# Tuning a minibinder against Thioredoxin-2

Target, Thioredoxin-2 from the montium subgroup: MVSLVKDKAELDMRMSGALKKIVILDFFANWCGPCKVCAPKLNVLADQYSEHVMILKVNVDENEDIAEDFNITSMPTFILIKEGEVLDTIIGANMDKLKKSMDKHIAENDVDAAAAAAAADEEMSIAEEQQQNAPIIYQGQGEIENQQQGNN

Starting design, a 91-residue minibinder: GVEAFREYLYEEVKKAMKLNKGQLRKVRRLLESVDEEVMRRLMRLYYRMDDDEQGQVLYRLRVGLRKAERRNDPEGFRRYFADLVEELENQ

Predicted complex (target, then binder):
């Protein structure tokens, strides 16, 4: 669902709660005609991508501090964020460009998750291999060398 | 003319900005400080704009006014205003 952010404290809470999801900030104003045209299309995207994104609306007239923090100069402006990092900024009511950016960054997010999982499996396999090799190494090299020198 | 347009801009930003009497005086002085020719350039563009475009310009104006009032920076505001007009002329 698309949620309206009431203030900066709520934005900070929502951003923290998003974890590794992509957050989309929709900066709008009540007087903005193109913003009104975008709203139903944004709801469709929010439903379609609900497992991958969190969509938050920010009214610039009610949240001047947030709008200033993001240097908003026109509405609508959509900002894609992951873990506090801005991934893309879409200025204007270009829903096709927004969808392309969403698809791109969701795909990159999935690749990152797969790479992290593969790296974790490799680290586990290496640790298991070292543990098995370490007993062999200790039996053959450390103690045998000490015994041979001591019996010399 | 230009003076009527300055008063129009003041009234529009006054509606949108919740400012005390002292802050409103500063905002009026900032708008009065903009060169007549720069103001006339904006005026010519503004009345050709639709309601949404006018709203975007008023938003940009409020951002500049708030920063200048907060920082006590009238020269910064005049530059901001001139830059905004130049940007709009190039669209």
């Amino acid at each position: 669902m698309v949620s309206l952010v009431k203030d900066k404290a709520e934005l900070d809470m929502r951003m923290s709660g998003a974890l590794k999801k992509i957050v989309i900030l929709d900066f709008f104003a009540n007087w903005c005609g193109p913003c009104k045209v975008c709203a139903p299309k944004l709801n469709v995207l929010a439903d379609q991508y609900s497992e991958h994104v969190m969509i938050l609306k920010v009214n610039v007239d009610e949240n001047e501090d947030i709008a200033e923090d993001f240097n908003i100069t026109s509405m609508p402006t959509f900002i894609l964020i992951k873990e506090g990092e801005v991934l893309d900024t879409i200025i204007g009511a270009n829903m096709d460009k927004l969808k392309k950016s969403m698809d791109k960054h969701i795909a990159e997010n999935d690749v990152d998750a797969a790479a992290a999982a593969a790296a974790a499996d490799e680290e586990m396999s290496i640790a298991e291999e070292q543990q098995q090799n370490a007993p062999i190494i200790y039996q053959g090299q450390g103690e045998i060398e000490n015994q041979q020198q001591g019996n010399n | 003319g230009v003076e009527a347009f300055r008063e129009y801009l003041y009234e529009e930003v006054k509606k949108a900005m919740k400012l005390n009497k002292g802050q409103l005086r500063k905002v009026r002085r900032l708008l009065e400080s903009v060169d007549e020719e720069v103001m006339r350039r904006l005026m010519r563009l503004y009345y050709r704009m639709d309601d949404d475009e006018q709203g975007q310009v008023l938003y940009r104006l409020r951002v500049g006014l708030r920063k200048a009032e907060r920082r006590n920076d009238p020269e910064g505001f005049r530059r901001y205003f001139a830059d905004l007009v130049e940007e709009l002329e190039n669209q």

The site includes the target's W31, C32, G33 and P34, an acidic stretch carrying D61, E64 and E68, and a loop running from I72 to M75. The starting binder lays its helix 4 across this surface. Every structure and binding outcome described here comes from computational prediction, not from measurement.

Each mutant is built on the best design so far, called the reference, and compared with it. Swaps always refer to binder residues.

## Helix 1 and the start of helix 4

What does E3Q/A16Y, a pair of swaps in helix 1, do to the starting design?

Prediction: Binding is improved. A16 has no lasting contact with the target, whereas Y16 packs against the target's W31 and D61. Position 3 stays out of the interface as either glutamate or glutamine. The tyrosine's longer reach is a plausible source of the gain, but the swaps arrive together, so neither can claim the credit. Both are carried forward in the new reference.

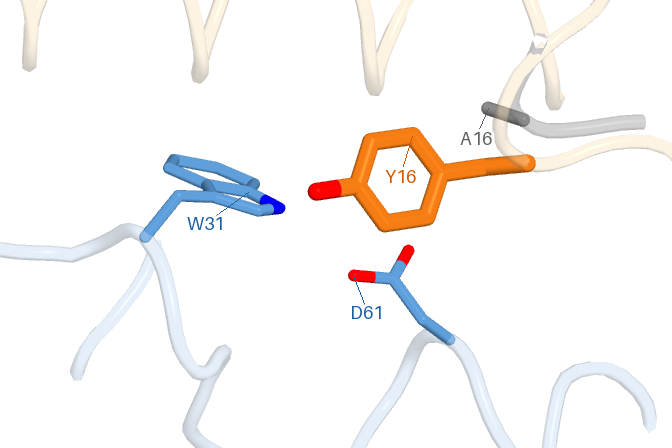
A16Y is shown with the target's W31 and D61, with the old side chain in gray, the new one in orange and target residues in blue. Throughout, dashed lines are the polar contacts of just the one model drawn; the discussion ignores those that don't recur across predictions.

How does D52H, in helix 4, compare with this reference?

Prediction: It comes out far behind. In the reference, D52 packs against the target's P34 and hydrogen-bonds to the backbone of G33. Histidine keeps the P34 contact, adds packing against C32 and makes its hydrogen bond to the backbone of M75 instead. New contacts are not necessarily helpful ones, and the ring may be too bulky to sit comfortably here. D52 stays.

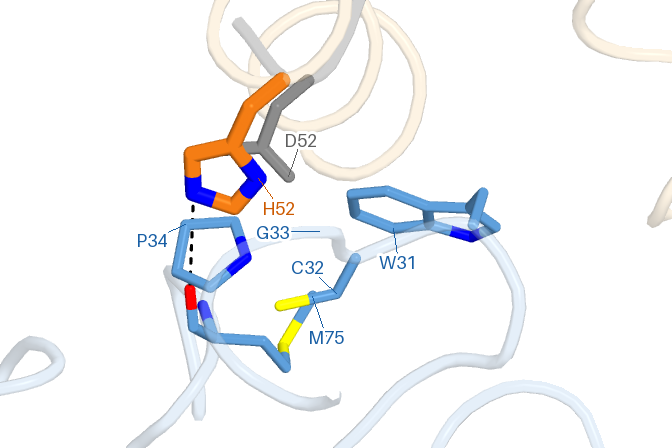
D52H is shown with the target's W31, C32, G33, P34 and M75.

## Helix 4 and the target's acidic stretch

What happens with R60T/R70K, both in helix 4?

Prediction: Binding is sharply reduced. R60 rests against the target's T73, which the shorter threonine only grazes. K70 preserves the salt bridge that R70 makes with the target's E68. Lost packing at position 60 could be responsible, as could threonine's poor fit to a helix or the difference between lysine's amine and arginine's broad guanidinium group. This mutant cannot separate those explanations, and neither swap is kept.

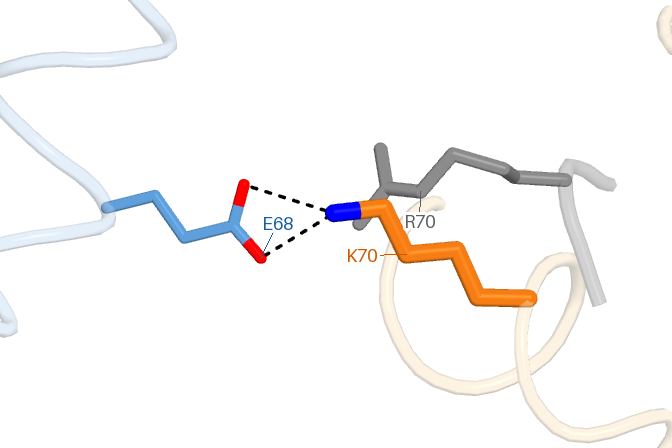
R70K is shown with the target's E68.

What is the effect of Y16N/R60T, which alters helices 1 and 4 together?

Prediction: The effect is strongly negative. N16 still touches the target's D61 but lacks the tyrosine's contact with W31, and T60 again makes only glancing contact with T73. Two mutants that fall far behind now share R60T. That casts suspicion on it, although it is never tested alone. The reference stands.

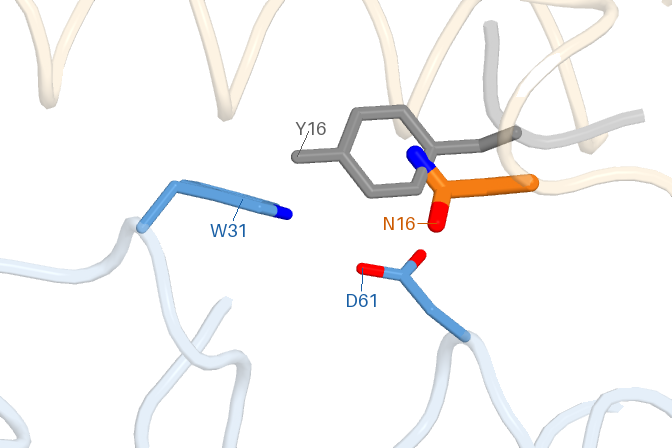
Y16N is shown with the target's W31 and D61.

How does the binder fare with R66T/R70I, one turn apart on helix 4?

Prediction: It falls well behind the reference. R66 both packs against the target's E64 and forms a salt bridge with it, while R70 pairs with E68. Neither threonine nor isoleucine holds a steady contact with the target. These short, uncharged side chains seem poorly suited to a surface of carboxylates, though the share of the loss due to each is unknown. Both arginines stay.

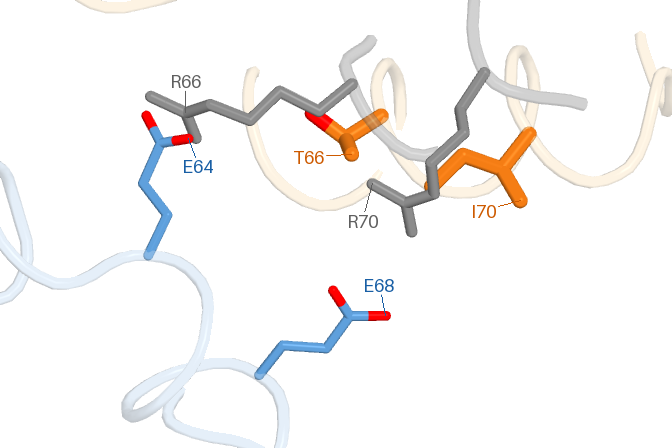
R66T/R70I is shown with the target's E64 and E68.

What follows from R62Y/R66N, on the same face of helix 4?

Prediction: Binding is greatly reduced. The reference uses R62 for a salt bridge to the target's D61 and R66 for one to E64. The mutant cannot be placed on the target with confidence, so no contacts can be assigned to its tyrosine or asparagine. Removing positive charge opposite the acidic stretch is a likely cause. The pair is dropped.

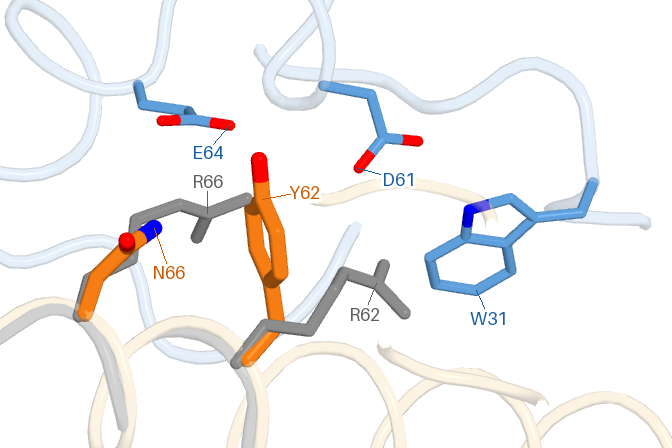
R62Y/R66N is shown on the earlier design's pose, with the target's W31, D61 and E64.

What does R62Q do by itself?

Prediction: The effect is large and negative. The salt bridge to the target's D61 disappears, and glutamine finds no stable contact in its place. Glutamine can donate hydrogen bonds, but it is neutral and shorter than arginine. Since this is a single swap, the loss belongs to position 62, and it suggests that polarity cannot substitute for charge and reach there. R62 is retained.

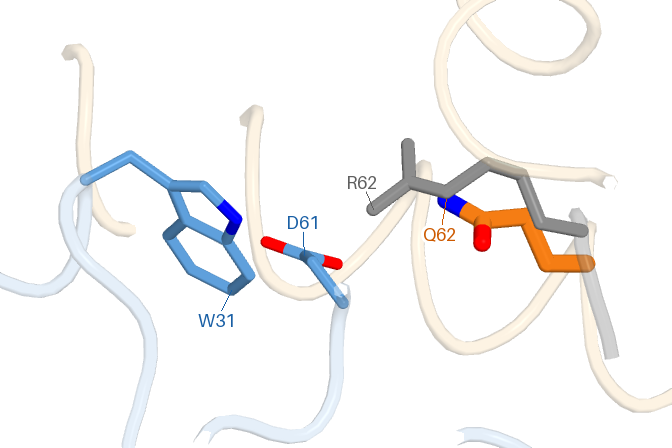
R62Q is shown with the target's W31 and D61.

## Helix 4 beside the target's P34

How does D52N, near the start of helix 4, affect the design?

Prediction: Binding is improved. N52 keeps the packing against the target's P34, but the aspartate's hydrogen bond to the G33 backbone is gone. Elsewhere, the binder's Y16 loses its contact with the target's W31. Neither of those lost contacts is therefore essential, and the contacts alone do not explain the gain.

Asparagine is close to aspartate in size but carries no charge. Taken with the histidine result, this suggests that the spot suits a compact, neutral side chain, perhaps because a carboxylate is costly to shield from water beside a proline ring. D52N joins the reference.

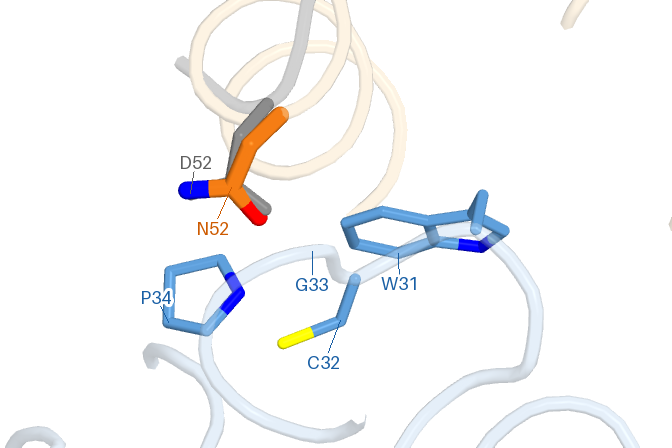
D52N is shown with the target's W31, C32, G33 and P34.

## The binder's helices and a connecting loop

What comes of E11R, a charge reversal in helix 1?

Prediction: Binding is essentially unchanged. Neither the glutamate nor the arginine makes a lasting contact with the target. Positive charge appears to count where it meets an acidic partner, and adding it at this position brings no clear benefit. The reference keeps E11.

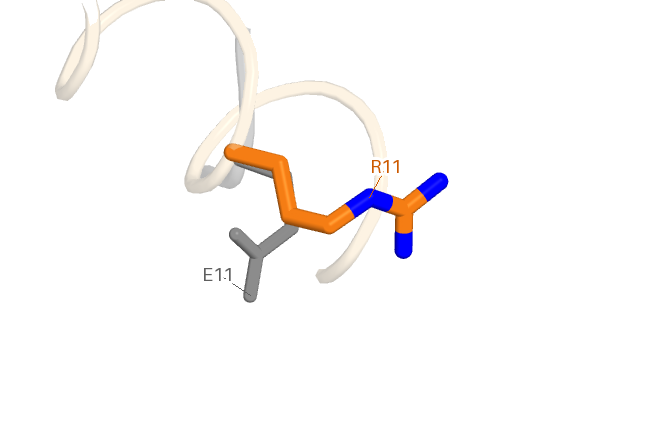
E11R is shown, with no target residue near enough to be drawn.

What about Y10F, next door in helix 1?

Prediction: The mutant comes out about level with the reference. The swap removes a hydroxyl and keeps the aromatic ring, and neither residue engages the target. The hydroxyl seems to matter little here, and Y10 is left in place.

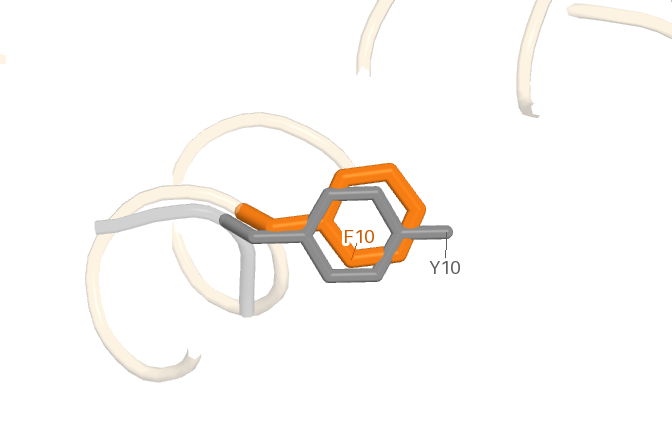
Y10F is shown, with no target residue within drawing range.

How does V34A/L58I, with one swap in a loop and one in helix 4, compare?

Prediction: It comes out ahead. Neither binder position has a steady target contact before or after the change. The visible difference lies elsewhere: the binder's R62 now forms a salt bridge with the target's E64 as well as D61. A small adjustment in the binder's own packing might position helix 4 more favorably, but that is an inference, and the two swaps are not tested separately. Both enter the reference.

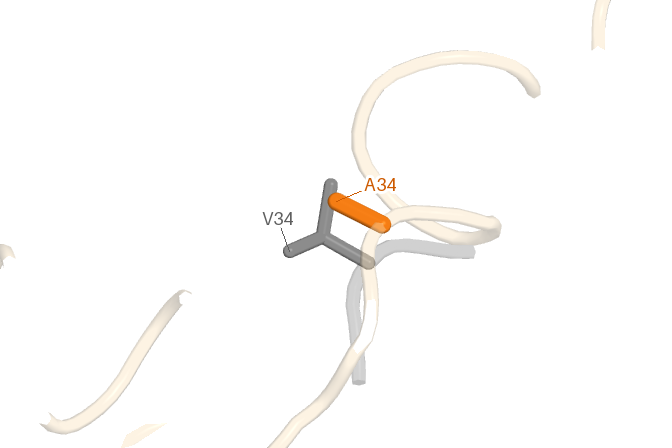
The binder's V34A is shown, with no target residue close enough to appear.

## Helices 4 and 5

What does R62Y do as a single swap in this reference?

Prediction: Binding is heavily reduced. The arginine bridges the target's D61 and E64, whereas the tyrosine mutant has no reliable bound arrangement from which to read contacts. Tyrosine is large but uncharged, and this time it does the damage without R66N. Together with R62Q, the result points to a need for positive charge at this position. R62 stays.

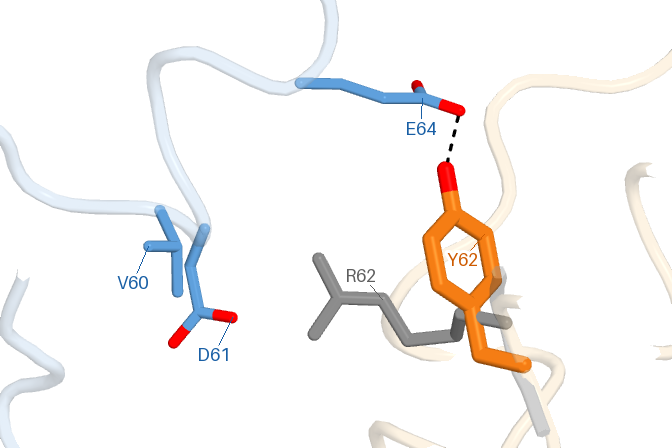
R62Y is shown with the target's V60, D61 and E64.

What is the result of P74V, in helix 5?

Prediction: The effect is roughly neutral. The binder's position 74 has no persistent target contact as either proline or valine. Replacing proline frees the backbone from its ring constraint, but that makes no evident difference to the modelled binding. The swap is not carried forward.

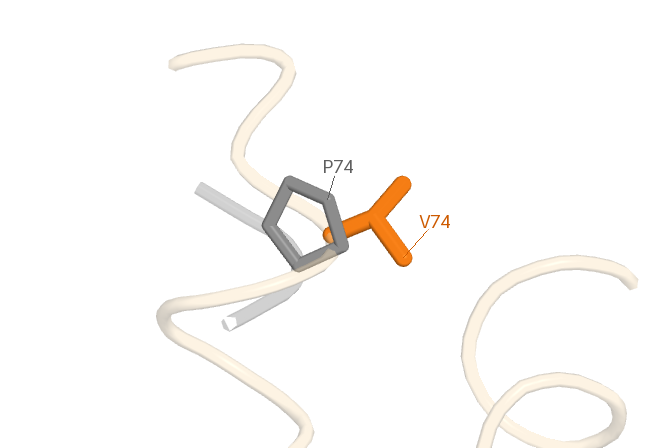
P74V is shown, with no target residue nearby to draw.

How does the design respond to Q56V, in helix 4?

Prediction: It drops far behind. Q56 packs against the target's W31 and S74 and hydrogen-bonds to the backbone of M75. Valine retains only the W31 contact, and farther along the helix the binder's R66 stops packing against the target's E64. Valine is too short to span the same surface and has no polar group to offer the backbone. Glutamine probably helps fix the position of the whole helix, and it is kept.

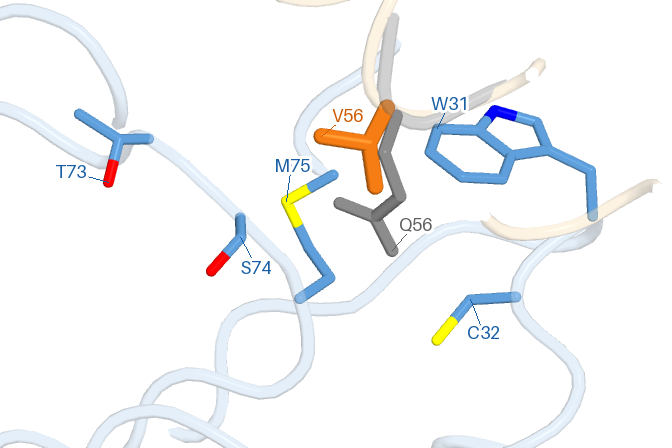
Q56V is shown with the target's W31, C32, T73, S74 and M75.

What does Y59F/R60L do in the middle of helix 4?

Prediction: The effect is strongly negative. F59 packs against the same target residues as Y59, namely W31, V60, I72, T73 and M75, but it lacks the hydroxyl that hydrogen-bonds to the I72 backbone. L60 still rests against the target's T73, although arginine's charge is gone. The missing hydrogen bond is a plausible cause, but R60L may also contribute. Preserved packing is not enough here, and neither swap is adopted.

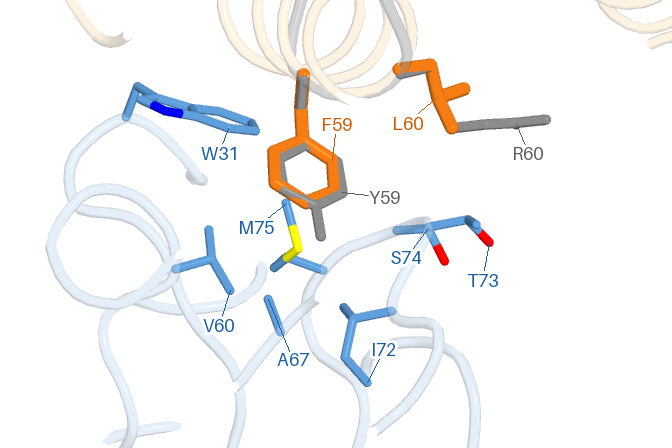
Y59F/R60L is shown with target residues including W31, V60, I72, T73 and M75.

## The complex and the target's preferences

The best design overall carries E3Q/A16Y/V34A/D52N/L58I. Its predicted binding is greatly improved over the starting design, and its interface is modelled with confidence.

Final sequence: GVQAFREYLYEEVKKYMKLNKGQLRKVRRLLESADEEVMRRLMRLYYRMDDNEQGQVIYRLRVGLRKAERRNDPEGFRRYFADLVEELENQ

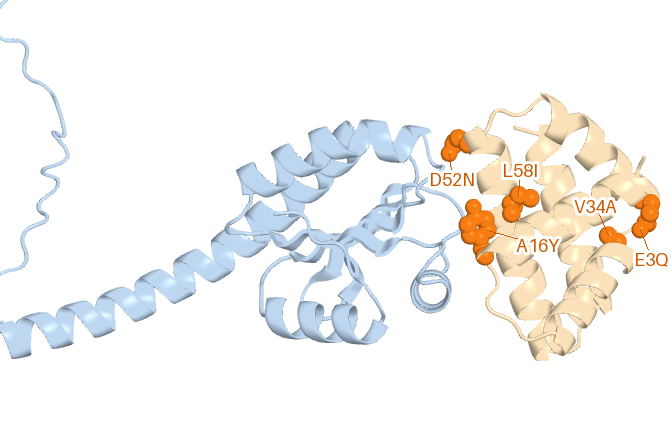
The whole final complex is shown with the target in pale blue, the binder in pale orange and the side chains that differ from the start as orange spheres.

The predictions favor a binder whose helix 4 presents long, positively charged side chains to the target's acidic stretch. R62 pairs with D61 and E64, R66 with E64 and E68, and R70 with E68. The evidence is clearest for R62, where both neutral replacements are costly on their own.

They also favor side chains that combine packing with a hydrogen bond to the target's backbone: Q56 reaching M75, and probably Y59 reaching I72. Position 52 does best with a compact, neutral amide against the target's P34. R60 against the target's T73 and Y16 against its D61 are worth keeping, though both are tested only in paired swaps.

The changes to avoid are those that neutralize the arginines facing the acidic stretch, put histidine at position 52, or trade the polar groups at positions 56, 59 and 60 for purely hydrophobic ones. Swaps outside the interface mostly leave predicted binding unchanged, but V34A/L58I suggests that they can help indirectly.